Mutational analysis of a minibinder against a Burkholderiales thioredoxin domain-containing protein

The target, a thioredoxin domain-containing protein from Burkholderiales, is modelled with this sequence: MKRRTASLLFAAALAAVSVTSVHAADAVSGPGPYDEQADARADINNAVARAAKEGKQVLVVYGANWCKDCLALNKGFGDGHLGTAVDKRFVTVKVNVGRFDKNVDVANQMGVTLKKGIPTVAVIGADGQVLGTTKGGELADARNMGEDAVIKVLDSLGKS

The starting design is an 89-residue minibinder: DKYELISFVLSVLYKQLKKQYKNFKKSMKLFKKYYDNMEKNGVDKDSPQYKEVDDMLKDFKKKAMKQFILLMKIIIITLKLIIEYLKED

Co-folded model of the target and the binder:
Amino acid sequence: MKRRTASLLFAAALAAVSVTSVHAADAVSGPGPYDEQADARADINNAVARAAKEGKQVLVVYGANWCKDCLALNKGFGDGHLGTAVDKRFVTVKVNVGRFDKNVDVANQMGVTLKKGIPTVAVIGADGQVLGTTKGGELADARNMGEDAVIKVLDSLGKS
Amino acid sequence: DKYELISFVLSVLYKQLKKQYKNFKKSMKLFKKYYDNMEKNGVDKDSPQYKEVDDMLKDFKKKAMKQFILLMKIIIITLKLIIEYLKED
């Protein structure tokens, strides 16, 4: 019957409209610890000044919100043995590298390489001098590292 | 009218196909930016983050293919229904 076939055609159109379109996630947007709008150089300068006042060093962490290892490292800094060790020694600054297209010049100027991945870090003294950097890869697998392994890496940077 | 309904239904199908193609192309362009930037900065192909981008691309392609196949099934059914509709007086 013509009415039944017409109804089925209408139902097929509705079904077609319900098929979702898939979008790639925008890895540099949305909530996360890496502020996409921050002025990285200003944040580092402010952290150096604060570190001088508090008798600390600065830990600059290069990462991005799409990066699972970057998120795991940041979570580890929030509490526990690692968090206590980091808070005692450092004023921390998180610098967004986006899709490897933001603040790369800031990283390069500190001697930080992104070749072996992110997260990667630099330690800056209270005088603004770079005291050490990861050479690449030491923290790139942070999801699978224990707290002591991370502390060992950080202890190798700017502690003589 | 018979031809008005067919025209409407075909328009809906075309619009959904166009939307899927447009979004797929936009997403592939985004992934190209990730790879171009990693190459520019010398990011090693064996780094966890290169693998993470590879996994994101793989997952996106899998999901996009699944939705494309579903839309193709709907289009095939719809074309069969249009043929039946045209046979009716």

The site is long and changes character along its length. It begins with the target's largely hydrophobic N-terminal helix, including L9, F10 and A16, and continues through a loop from V19 to H23. It ends in a mixed patch where W66 and F100 lie among charged residues such as D69, R99 and K116. The binder lays two helices along this surface, with their connecting loop near target K115 and K116.

All structures and effects described here are computational predictions, assessed at the binding interface, and none is measured. Each mutant is built from the best design so far, called the incumbent, and compared with it.

(1) The first mutant carries K19Y and Q49R. Binder K19 rests against target S21, while Q49 fits among target W66, C67, G117 and I118, hydrogen bonding to D69 and the backbones of I118 and A140. Our calculations indicate that the pair strongly disfavors complex formation, and the starting design stays. The mutant cannot be placed reliably on the target, so its contacts are unknown. Arginine may be too long for the glutamine's niche, although K19Y could also be responsible.

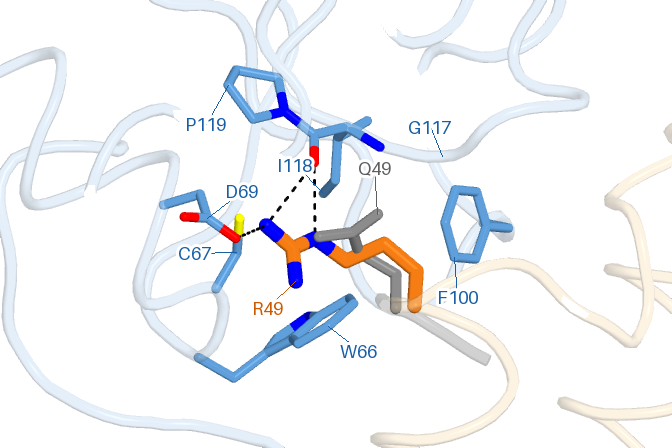
Q49R near target W66, D69, G117 and I118, with the old side chain in gray, the new one in orange and target residues in blue. These views use one predicted model apiece and draw its polar contacts as dashes; the description keeps to bonds found in a majority of the models.

(2) Y34M replaces a first-helix tyrosine lying against target W66 and R99, and E84Q neutralizes a second-helix residue that grazes target T5. In predicted binding, the advantage goes to the mutant, which becomes the incumbent. M34 keeps the tyrosine's partners and adds target V28, while Q84 remains peripheral. Elsewhere, binder Q16 trades contact with target V17 for hydrogen bonds to the backbones of A16 and V19. Flexible methionine may fit its nonpolar surroundings better than a rigid ring, but its effect is not isolated.

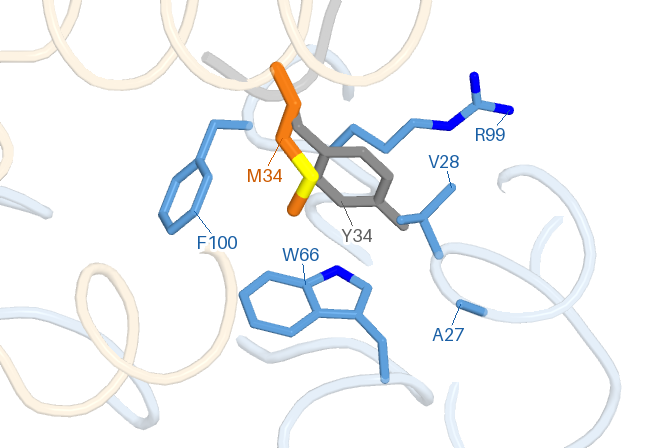
Y34M among target V28, W66 and R99.

(3) N37E is combined with D89E. Binder N37 hydrogen bonds to the backbone of target R99 and touches F100, whereas D89 only brushes target K2. With both mutations in place, the binder is predicted to match the incumbent, which is retained. E37 loses the hydrogen bond but lies against target F100 and D101, and E89 remains marginal. The bond may be dispensable, or the new contact may offset its loss.

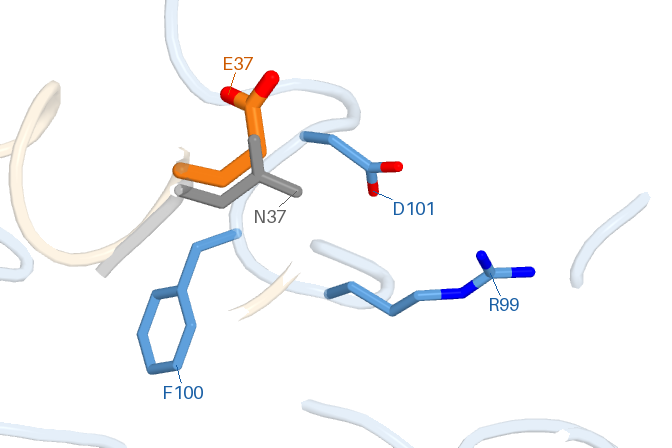
N37E beside target R99, F100 and D101.

(4) L5E alters a leucine that covers target A6, L9 and F10, and Q49E alters the glutamine bonded to target D69, I118 and A140. Grafting them onto the incumbent loosens its modelled grip, and neither is kept. E5 retains only target F10. E49 bonds to the backbones of target G117 and I118, but no longer to D69 or A140. Either change is plausibly costly, since one puts charge on a hydrophobic surface and the other removes a hydrogen bond donor near an aspartate.

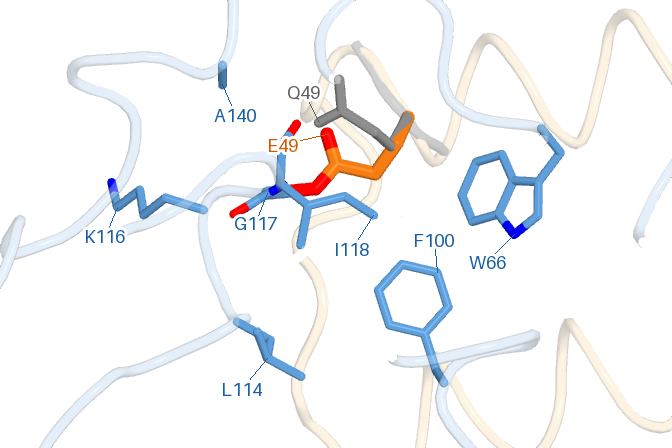
Q49E with target W66, G117, I118 and A140.

(5) Q20M and L30E both fall in the first helix, where Q20 skims target V19, T20 and S21 and L30 meets target A24, A25, V28 and R99. Our calculations indicate that the pair is neutral toward complex formation, so the incumbent stands. M20 hardly engages the target loop, while E30 exchanges the leucine's packing for a salt bridge with target R99. The charge pair may roughly repay the lost nonpolar contact.

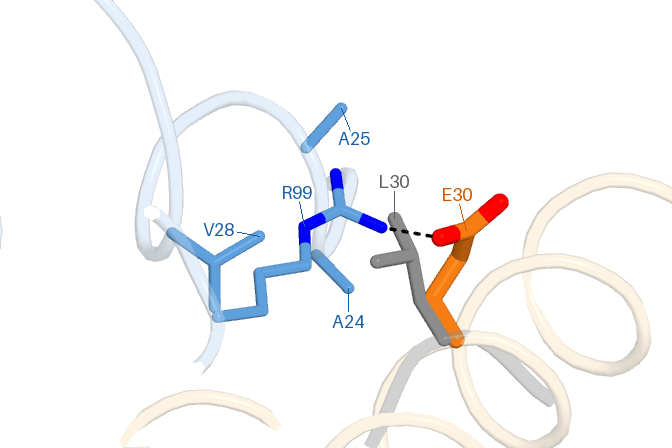
L30E alongside target A24, A25, V28 and R99.

(6) L30F and L71F put aromatic rings in place of that same leucine and of another that touches target A16. In computed binding, the advantage lies with the incumbent. F30 loses target A25, although F71 adds target V19. Nearby, binder M34 parts from target V28, binder M56 parts from target A27, and binder K33 approaches the like-charged target R99. The added bulk may unsettle neighboring packing.

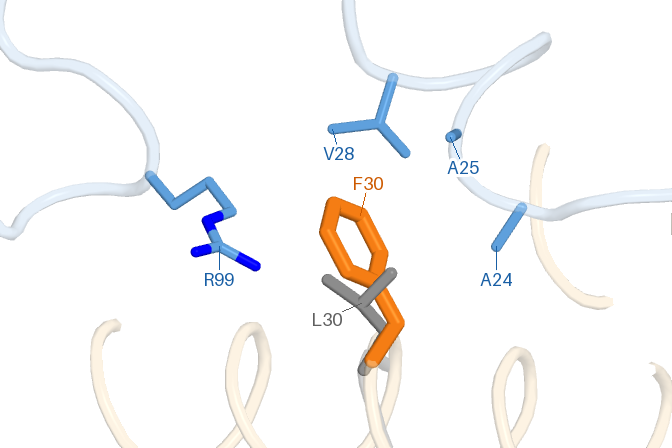
L30F alongside target A24, A25, V28 and R99.

(7) Q20S shortens the glutamine at the edge of the target loop, and M56V shortens a second-helix methionine spanning target A27, V28 and W66. With these in place, the binder is expected to underperform the incumbent and is set aside. S20 has no stable partner, and V56 reaches only target A27. Valine probably lacks the length to bridge to the tryptophan, though the serine may contribute to the decline.

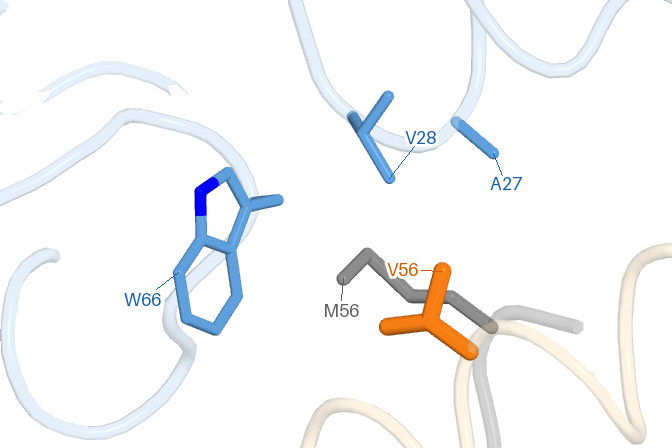
M56V facing target A27, V28 and W66.

(8) G42D changes a loop glycine that scarcely meets target K115. E88N changes a glutamate that lies against target M1 and K2 and hydrogen bonds to T5 and the K2 backbone. Grafting both onto the incumbent leaves its predicted grip essentially unchanged, and they are not adopted. D42 forms a salt bridge with target K115, while N88 nearly loses touch with the target. A gain at one end of the interface may cancel a loss at the other.

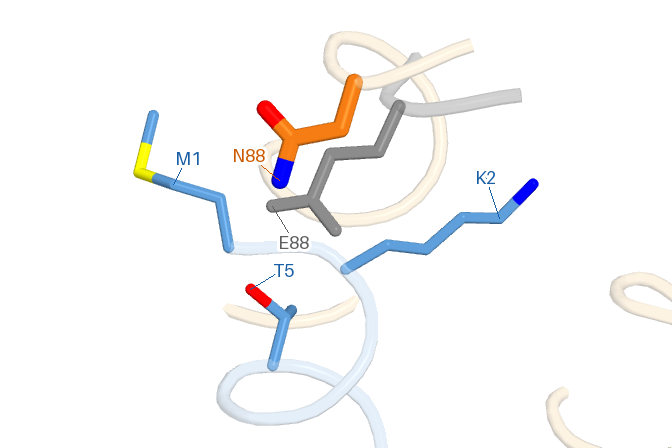
E88N near target M1, K2 and T5.

(9) N23D is paired with Y85L. Binder N23 hydrogen bonds to target S21 and touches H23, and Y85 covers target T5, A6 and L9. Our calculations indicate no clear effect on complex formation, and the incumbent remains. D23 preserves the asparagine's contacts. L85 keeps only target T5, but binder I82 now reaches target L9 and binder K19 bonds to target S21, which may compensate.

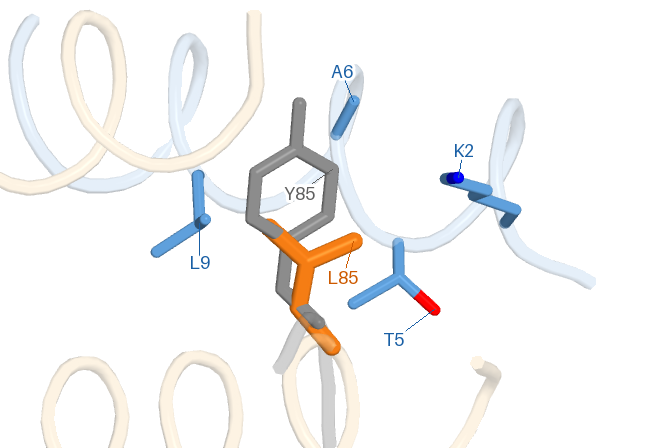
Y85L beside target T5, A6 and L9.

(10) M38Y replaces a methionine resting on target F100, while Y85D replaces the tyrosine over target T5, A6 and L9. The predicted binding comparison favors the incumbent. Y38 retains target F100 and adds a hydrogen bond to R99, but binder L30 loses target A25 and R99. D85 touches only target M1 and T5. Aspartate may suit this helix less well than leucine does, or the larger Y38 may disturb its neighbors.

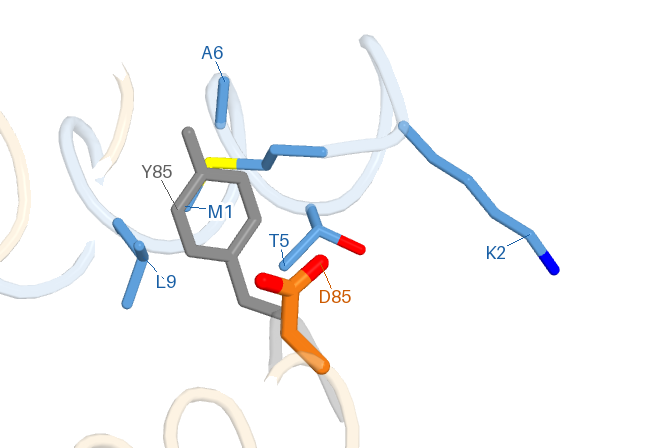
Y85D with target M1, T5, A6 and L9.

(11) L13M and Q20H alter lightly engaged first-helix positions, L13 near target A16 and Q20 near target V19 to S21. With both in place, the binder is predicted to outbind the incumbent, and it takes over that role. M13 settles against target A16. H20 contacts target V19 and S21 and hydrogen bonds to the V19 backbone, while binder Q16 gives up its own backbone bonds and regains target V17. Closer engagement at either mutated position could explain the gain.

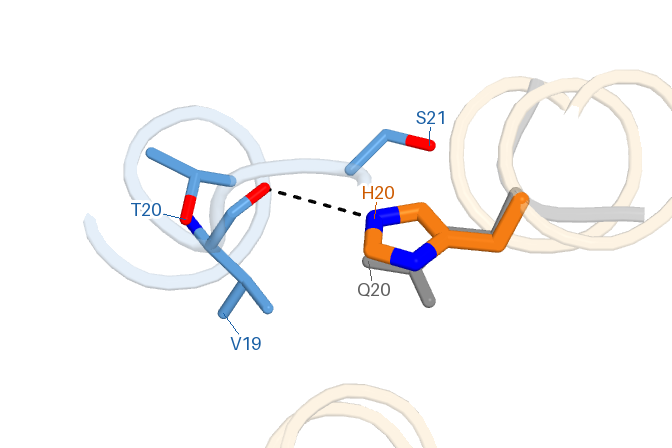
Q20H against target V19, T20 and S21.

(12) L5M and L81E change leucines facing the target's N-terminal helix, the first at A6, L9 and F10 and the second at L8 and L9. Adding them to the incumbent weakens its computed hold, so both are dropped. M5 keeps only target F10, as E5 does in mutant 4, and E81 remains against the target leucines. Leucine's branched shape may matter at position 5, and a carboxylate at 81 probably pays a cost for leaving water.

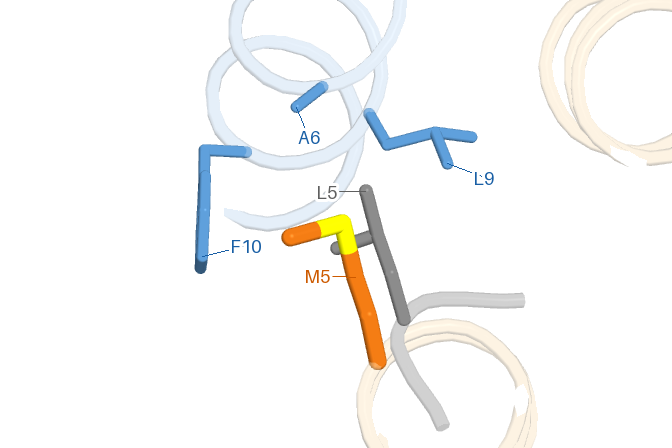
L5M beside target A6, L9 and F10.

(13) V53I and K63P lie in the second helix, where V53 touches target W66 and K63 touches target V22. Our calculations indicate that they disfavor complex formation, and the incumbent is kept. Both new residues retain those partners, but binder Q49 loses its hydrogen bond to target D69, and binder N23 and F31 lose packing against target S21 and V28, respectively. Proline may distort the helix, although crowding by isoleucine cannot be excluded.

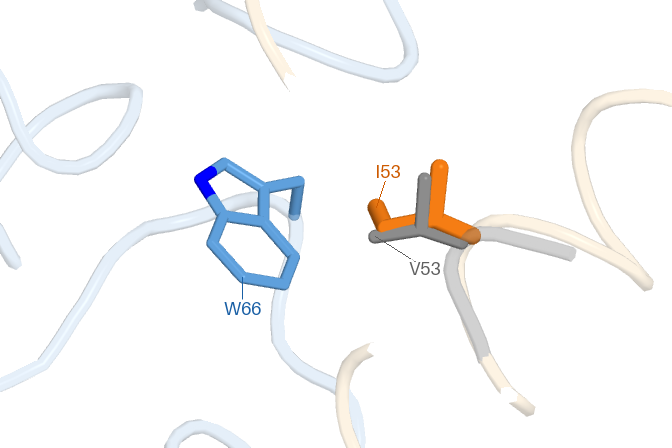
V53I next to target W66.

(14) N23D returns, now with L70K. Binder N23 engages target S21 and H23, and L70 leans on target V19. In modelled binding, the advantage goes to the mutant, making it the new incumbent. Both positions keep their partners, and binder Q16 recovers its bonds to the backbones of target A16 and V19. The tie in mutant 9 hints that N23D is not sufficient, but the background differs, and contacts at the mutated positions do not explain the gain.

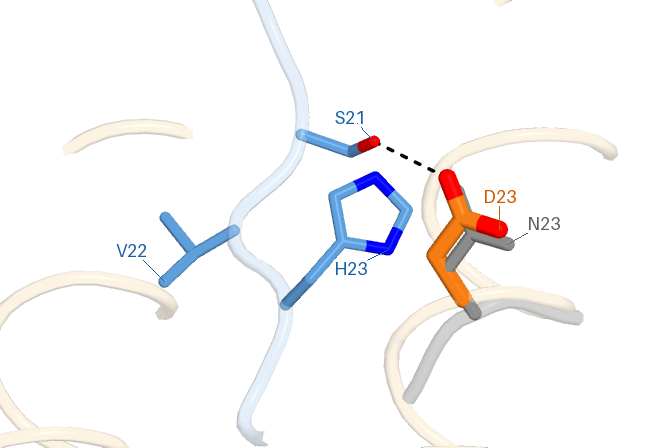
N23D with target S21, V22 and H23.

(15) S47T modifies a loop serine just within reach of target K116, and Y85F removes the hydroxyl from a ring lying over target K2, T5, A6 and L9. So modified, the binder is expected to match the incumbent, which stays. T47 contacts target K116 and G117 without evident benefit. F85 keeps all the tyrosine's partners, suggesting that the hydroxyl contributes little.

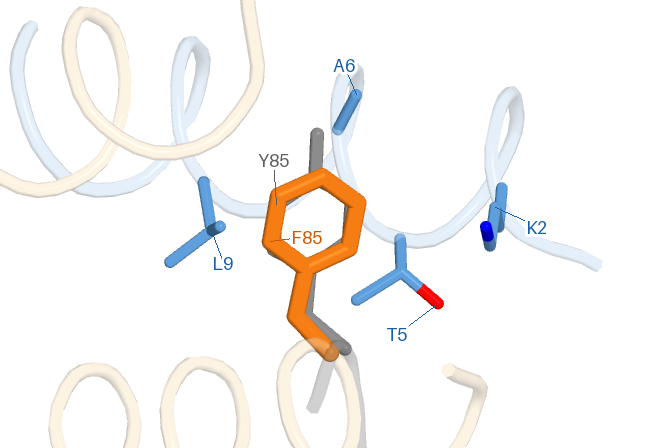
Y85F over target K2, T5, A6 and L9.

(16) H20Q reverts the histidine bonded to the target V19 backbone, and S47T again replaces the serine near target K116. Grafting the pair onto the incumbent leaves its predicted grip about the same, and neither is carried forward. Q20 only skims the target loop, while T47 again meets target K116 and G117. Binder K19 gains a bond to target S21, and binder L71 reaches target V19. Either such contacts compensate, or histidine is not essential to the gain in mutant 11.

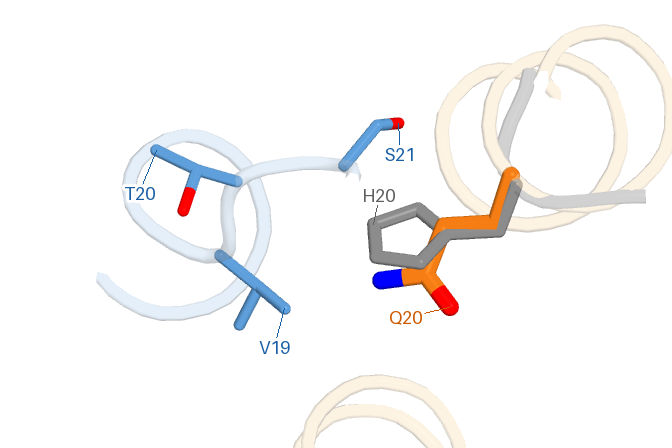
H20Q beside target V19, T20 and S21.

The best design overall is mutant 14, which accumulates Y34M, E84Q, L13M, Q20H, N23D and L70K. It is predicted to bind far better than the starting design, and its interface is modelled with confidence.

Its sequence is: DKYELISFVLSVMYKQLKKHYKDFKKSMKLFKKMYDNMEKNGVDKDSPQYKEVDDMLKDFKKKAMKQFIKLMKIIIITLKLIIQYLKED

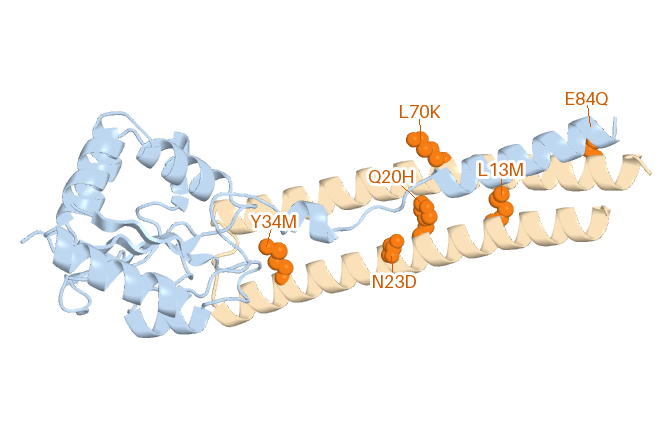
The final complex, with the target in pale blue, the binder in pale orange and side chains that differ from the start as orange spheres.

Because the mutations come in pairs, preferences at single positions remain inferences. Along the target's N-terminal helix, the predictions favor nonpolar binder side chains: leucine at 5 and 81, methionine at 13, and tyrosine, phenylalanine or possibly leucine at 85. Along the target loop from V19 to H23, the favored design offers hydrogen bonds from binder Q16, H20, D23 and Q67, with F60 and K70 packed alongside. Around target V28 and W66, the predictions favor long, flexible methionines at binder positions 34 and 56. They also favor keeping binder Q49, whose amide can donate to target D69 while engaging the nearby backbone.

The predictions tolerate new acidic residues at binder positions 30 and 42, where they pair with target R99 and K115. They disfavor designs with acids at binder positions 5, 49, 81 or 85, arginine at 49, added aromatic bulk at 30, 38 or 71, a short side chain at 56, or proline in the middle of the second helix.